The surface this binder covers is mostly helical, a strip of hydrophobic side chains with charged and polar groups at either end. It belongs to a DUF1931 family protein from Pseudomonadota, and the sequence used may represent just one domain.

Target: MRLESTQLSTRMNLALERKSAAAEGVAESSEADKQAFRDSLRVSLSEQGKARSAAAQKNRDIDESSLPDVVKDLLKRIRELKAQIEAKRNELKEVMQDQSLDPEAKRIKIETLQGELASLQGALSSANATLIKTLREQDLSDQQMQEVASLVMK

Starting design, a 94-residue minibinder: SDDDDDREIIEEVIAEMMSYIKQRLKRIRESGGPSIEEKQEIFLIMLILMLLIRRRPGSPYYHYYKPEADDLYEEFEELFDEFRDDVDDDEDDD

In silico complex, binder last:
Amino acid sequence: MRLESTQLSTRMNLALERKSAAAEGVAESSEADKQAFRDSLRVSLSEQGKARSAAAQKNRDIDESSLPDVVKDLLKRIRELKAQIEAKRNELKEVMQDQSLDPEAKRIKIETLQGELASLQGALSSANATLIKTLREQDLSDQQMQEVASLVMK
Amino acid sequence: SDDDDDREIIEEVIAEMMSYIKQRLKRIRESGGPSIEEKQEIFLIMLILMLLIRRRPGSPYYHYYKPEADDLYEEFEELFDEFRDDVDDDEDDD
């Protein structure tokens, strides 16, 4: 039983390293930010205010933490990837429920979305692996480790 | 016992993380649909839990919490049997 704990840590690191090598090139978040700006010009001020407040609230807890900047950046990246994955899953669900699509066009679109989702999941796995490696390299205090745990469980 | 019940901040965090993992695994089992990102999130939290447990290997909470954390890992592996074996079936098709 004690060997399983050590083996677990080693297996998790190896799995995350393999996925992280495959998941480079994550520049798409800049396009989403520009689109959000254009949408805010068309949406009422009260609607835009709620959306911006929710996004700012999501990362304010990270910004207010006592964590090193490299850890904060990784936590923010993980949250952004989770949001992109959620959006992609919703898009996939909408396509799967759209009975007006030609069946072959629907199948191709589903396969494309599944490929994009897999790429985002690989990027998330890579970010998670980098976070763990960074936490092992940083000499974080007990309070800082509590902050990491709390932030990843949100 | 009352004066000895002062829990260190790390012990409270370990207990909270284990409760969170248990609740997530229970919800996944009842919902019938675990996602890959749910697996990755629980895996990350389990890795951080192991980091916390190993910070003080000579403390009583290492020996107290490690068996339960190992049990949670086994439950996680049974629920998501994806990390080790099933890659072989998909990779070898030509």

The binder meets this surface with its first two helices. Each candidate is made by editing the best design so far, called the template. Binding was never measured, and all structures and outcomes here are computed predictions.

The first candidate combines E16->L, I48->W and E77->W. Binder E16 lies against target M153, I48 rests on target L135 and V152, and E77 has no steady contact. The variant is predicted to bind far less strongly than the template. No reliable pose emerges, so its contacts cannot be read. A bulky tryptophan in the middle of the interface is a plausible cause, though any of the edits could contribute.

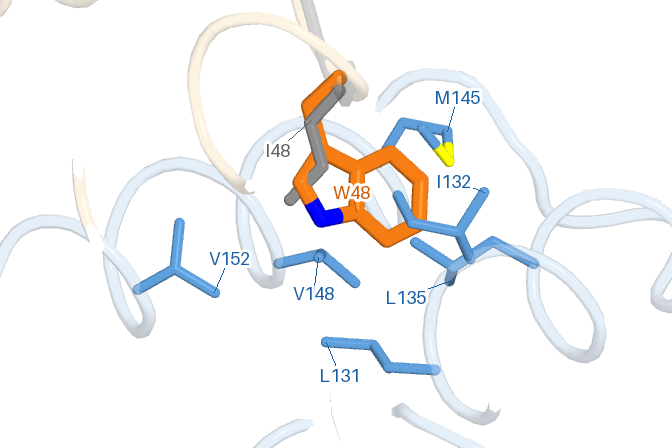
I48->W laid onto the earlier pose near target L135, M145 and V152, with the old side chain gray, the new one orange and target residues blue. In every panel, a dashed line is a polar contact in that particular model; some don't hold up in repeat predictions, and the text doesn't count them.

F43->Y adds a hydroxyl to a helix 2 residue that makes no lasting contact with the target. In terms of predicted binding, this is an improvement over the template. The tyrosine makes no lasting contact either, while the pose shifts and brings binder D6 near the like charge of target D142. These contacts do not explain the gain. Y43 is carried forward.

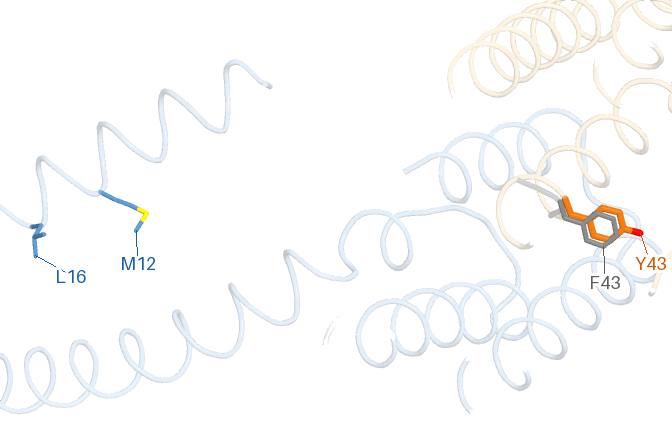
F43->Y with target M12 and L16.

Next come S35->H, E37->L and D94->N. Binder S35 grazes target R89, and D94 has no steady contact. E37 lies against target I85, forms a salt bridge with R89 and hydrogen-bonds to Q121. The modelled effect is a probable impairment. L37 touches target K82 and I85, H35 and N94 hold no contact, and the pose moves. Leucine cannot replace the carboxylate's polar bonds, which is the likeliest reason for the loss.

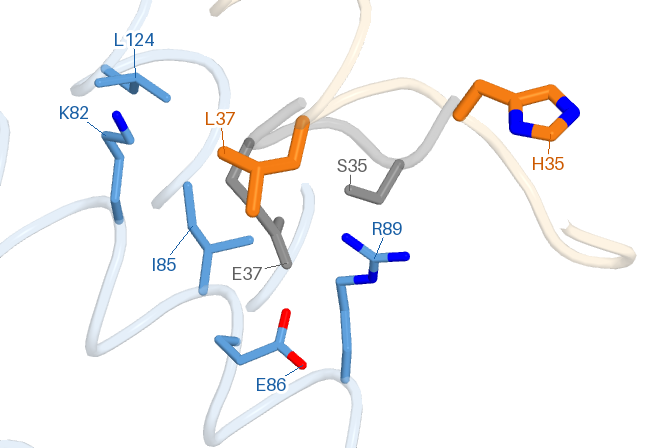
E37->L and S35->H, with the old binder laid onto the new pose, near target K82, I85 and R89.

Another candidate carries E11->D, V13->T, L47->Q and Y73->R. Binder V13 touches target Q146 and L47 touches target I132, while the other two have no steady partner. This variant is expected to bind more strongly than the template. The pose shifts, but T13 and Q47 keep the same neighbors, and D11 and R73 gain none. Polar side chains may suit these partly exposed positions, although no edit can be credited individually. All four enter the template.

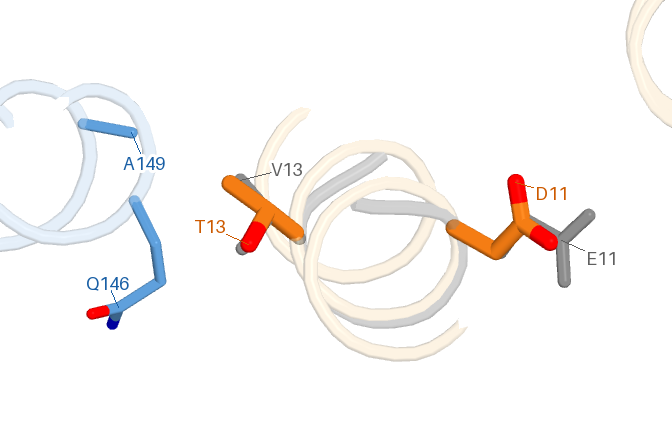
V13->T and E11->D, with the old binder laid onto the new pose, near target Q146 and A149.

D70->E lengthens an acidic side chain in helix 3 that does not engage the target. For predicted binding, it is neither a gain nor a loss. E70 also stays clear of the target and keeps the same charge, so little change is to be expected. The template retains D70.

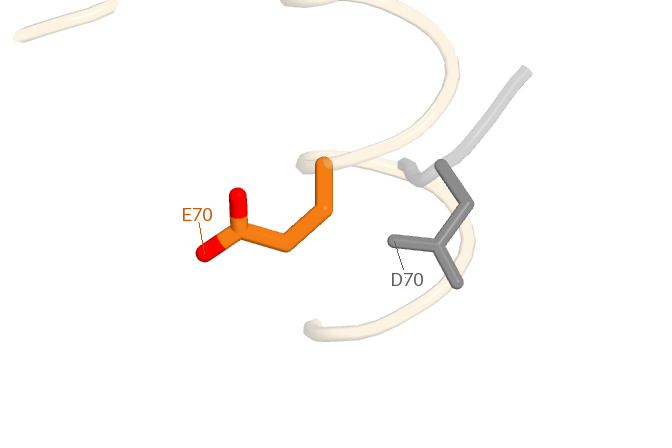
D70->E, with no target residue close enough to draw.

I48->W now appears alone, replacing the isoleucine that sits on target L135 and V152. The computed result is a probable impairment, and a large one. Tryptophan reaches target L135, M145, V148 and A149 but leaves V152, and the pose changes. Touching more residues need not mean fitting better, and the rigid indole is probably too large for this site. The edit could by itself account for the first candidate's result.

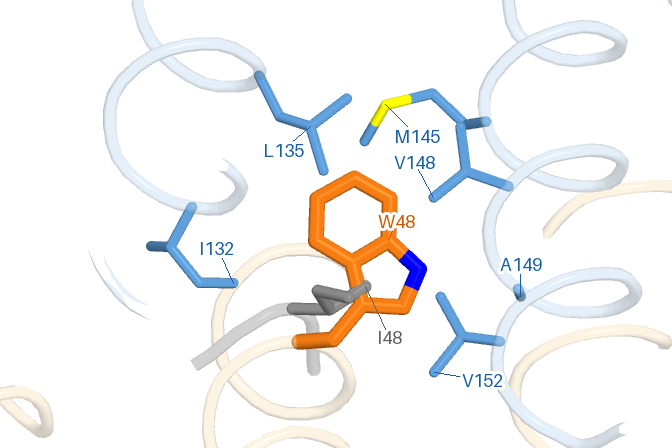
I48->W among target L135, M145, V148, A149 and V152.

D86->E alters a residue in the binder's acidic tail that has no stable contact. The variant is predicted to bind about as strongly as the template. Although the pose shifts, E86 finds no partner, which probably explains why the extra methylene matters so little. The edit is not kept.

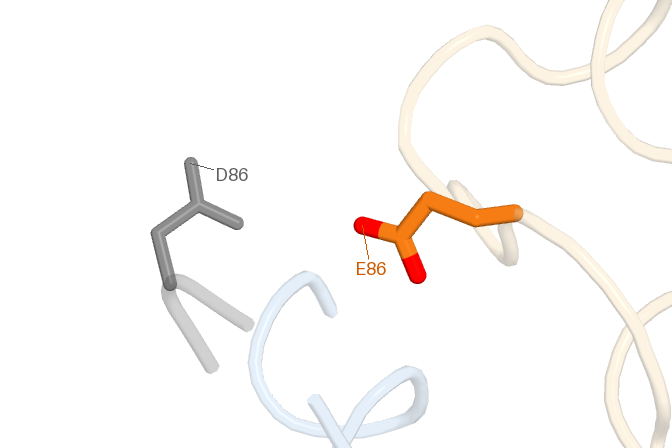
D86->E, with the old binder laid onto the new pose and no target residue near enough to show.

The following candidate joins E16->D, E37->Q, I48->M and R84->F. Binder E16 only brushes target M153, and R84 has no steady contact. E37 engages target I85, R89 and Q121, and I48 lies on L135 and V152. In predicted binding, this is a step backward. In the shifted pose, Q37 offers target R89 a hydrogen bond in place of the salt bridge, and M48 trades V152 for V148 and A149. D16 and F84 change no contacts. The lost charge at 37 and the altered shape at 48 are both reasonable suspects.

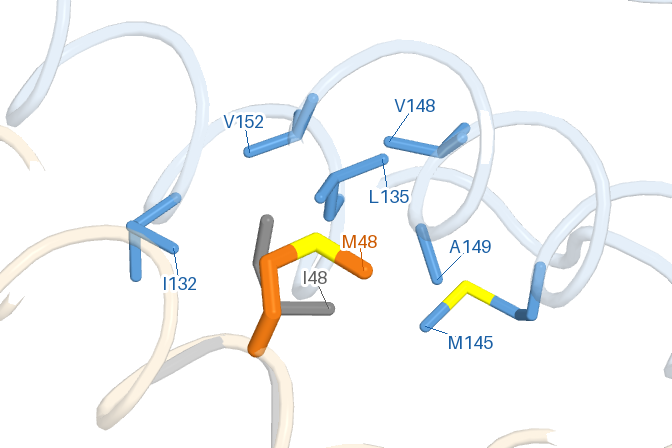
I48->M among target L135, V148, A149 and V152.

Q47->N shortens the binder amide that rests on target I132. The prediction is a probable wash. Asparagine still reaches I132, suggesting that this position accepts a neutral amide of either length. Q47 stays.

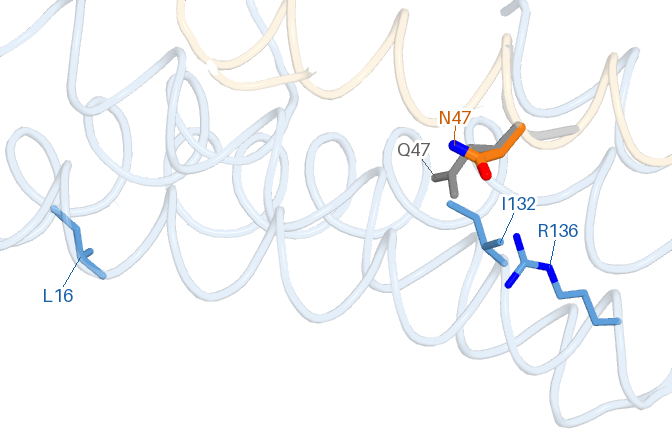
Q47->N near target I132 and R136.

M17->V, M46->L and D70->E are tried together. Binder M17 lies across target A149 and M153, while M46 and D70 have no steady contacts. The variant is modelled as binding more strongly than the template. V17 touches only M153, and L46 and E70 remain uninvolved. As the pose adjusts, binder I45 meets target V152 and I48 leaves L135. Since D70->E was neutral alone, the methionine replacements are the likelier source, perhaps by letting the helices settle differently. All three edits are adopted.

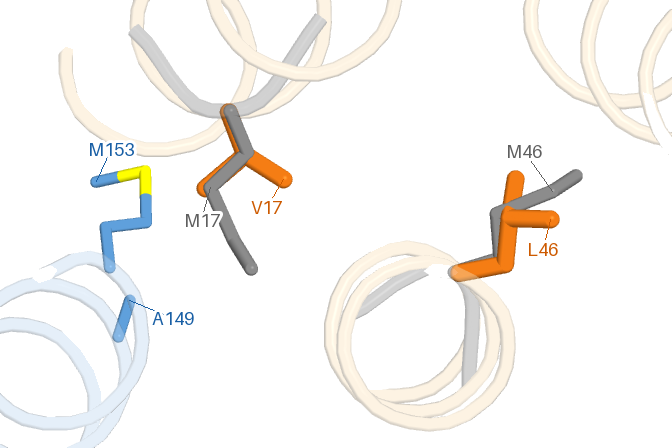
M17->V and M46->L with target A149 and M153.

The next set is Q47->E, L52->N and R55->K. Binder Q47 touches target I132, and L52 touches M145. R55 also lies on M145, while forming a salt bridge with target D142 and a hydrogen bond to the backbone of L140. For predicted binding, this is a large step backward. E47 gains a salt bridge with target R136 and N52 still touches M145, but K55 keeps none of arginine's contacts, bonding instead to the backbone of L135. The pose shifts, and binder I9, I10 and Q40 lose contacts. The new ion pair probably cannot make up for losing the guanidinium's network and placing an amide against methionine.

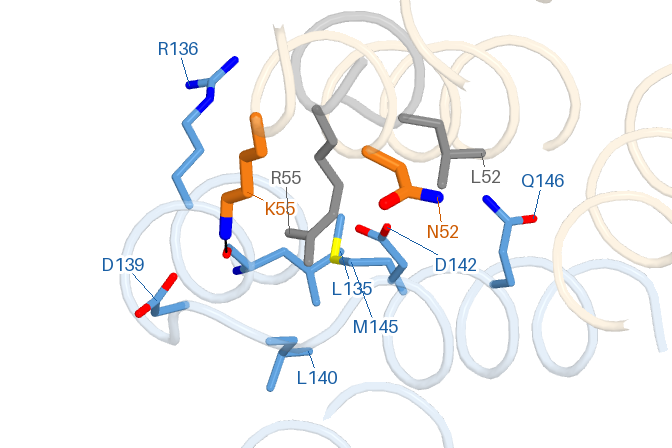
R55->K and L52->N near target L135, L140, D142 and M145.

A further candidate has I36->V, P67->R and E91->V. Binder I36 rests on target Q121, whereas P67 in helix 3 and E91 in the tail have no regular partner. The computed verdict is a probable improvement. V36 still meets Q121, and the other two gain no contacts, so the interface offers no clear explanation. Removing a proline may steady helix 3, but that edit is not isolated. This candidate becomes the template.

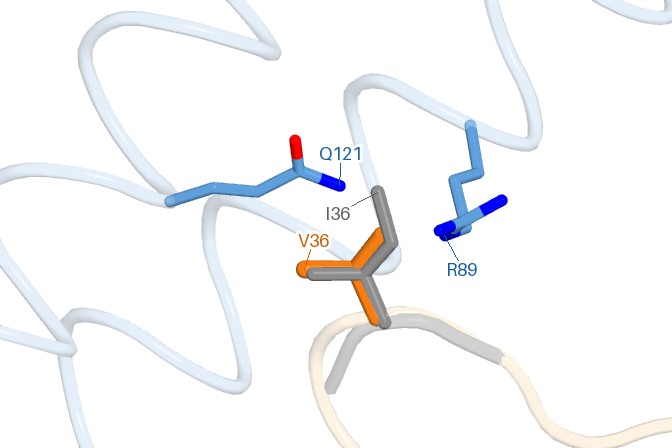
I36->V beside target R89 and Q121.

E16->A, L52->H and R54->K follow. Binder E16 skims target M153, L52 sits on M145, and R54 lies near the like charge of R136. The variant is expected to bind less strongly than the template. A16 and K54 leave their contacts much as they were. H52 touches target M145 and hydrogen-bonds to its backbone, while binder R55 loses a bond to the backbone of target S141. As with asparagine earlier, a polar group at 52 may be a poor substitute for leucine.

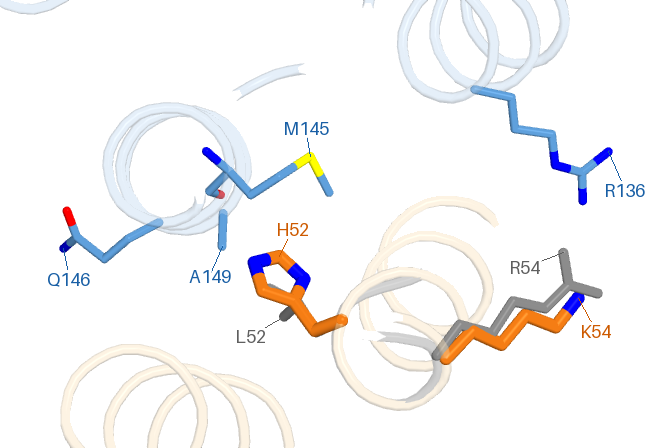
L52->H and R54->K near target R136 and M145.

Another candidate combines I9->A, I10->A and E41->H. Binder I9 touches target D142, Q143 and Q146, I10 touches D142, and E41 forms a salt bridge with K82. Predicted binding shows neither a gain nor a loss. Both alanines merely graze Q146, while H41 hydrogen-bonds to K82 and meets target V152. Binder E16 and L51 gain contacts with target M153 and M145, respectively. Either the original contacts contribute little or the new ones compensate. The template is unchanged.

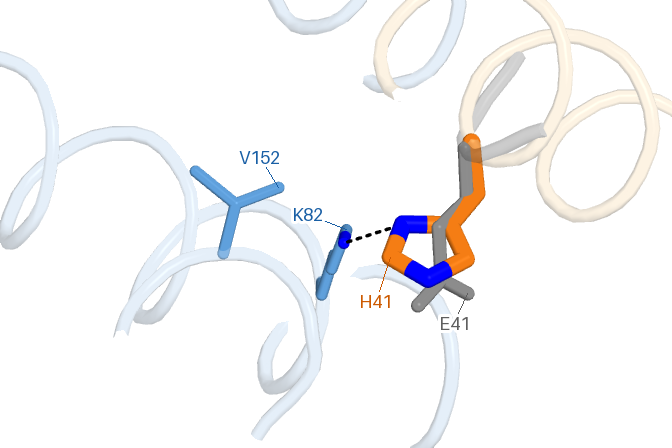
E41->H with target K82 and V152.

T13->L, E37->L and R55->L introduce leucine at polar positions. Binder T13 touches target Q146, E37 bonds to R89 and Q121, and R55 bonds to D142 and the backbone of L140 and S141. The modelled outcome is a probable impairment. The pose shifts, with L13 touching target Q146 and A149, L37 only K82, and L55 only M145. The added hydrophobic surface probably fails to repay the polar bonds lost at both ends of helix 2.

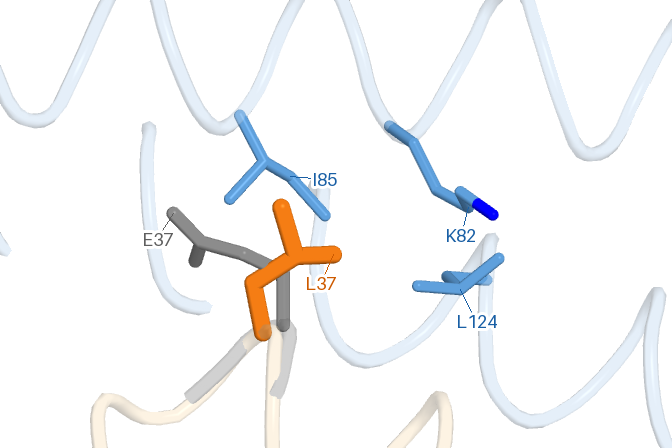
E37->L, with the old binder laid onto the new pose, near target K82, I85 and L124.

The best design is therefore the template completed by I36->V, P67->R and E91->V, which also carries E11->D, V13->T, M17->V, F43->Y, M46->L, L47->Q, D70->E and Y73->R. It is predicted to bind far better than the starting design, with a confidently modelled interface.

Final design: SDDDDDREIIDETIAEVMSYIKQRLKRIRESGGPSVEEKQEIYLILQILMLLIRRRPGSPYYHYYKREAEDLREEFEELFDEFRDDVDDDVDDD

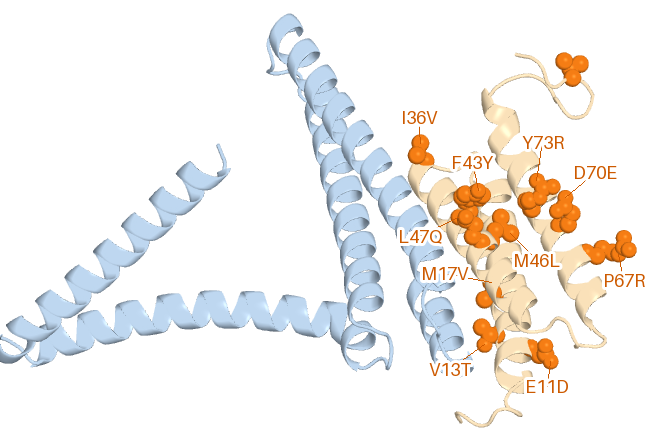
The final complex, with the target pale blue, the binder pale orange and side chains that differ from the start as orange spheres.

For this target, the predictions favor a helix with a hydrophobic middle and a charged anchor at each end. Binder L44, I45, I48, L51 and L52 cover target L131, I132, L135, M145, A149 and V152, while V17 and Y20 meet M153. Position 48 is best served by isoleucine among the residues tried, and tryptophan there is the clearest thing to avoid.

The anchors are binder E37, facing target R89 and Q121, and R55, facing D142 and the adjacent loop backbone. The predictions favor keeping both, along with leucine at 52, although these positions were only edited in combinations. Neutral glutamine or lysine's simpler charged tip reproduces neither anchor's full set of contacts. The margins appear more forgiving, accepting threonine at 13, valine at 36 and a neutral amide at 47. Throughout, preserving the central fit and the anchors looks more valuable than adding contacts.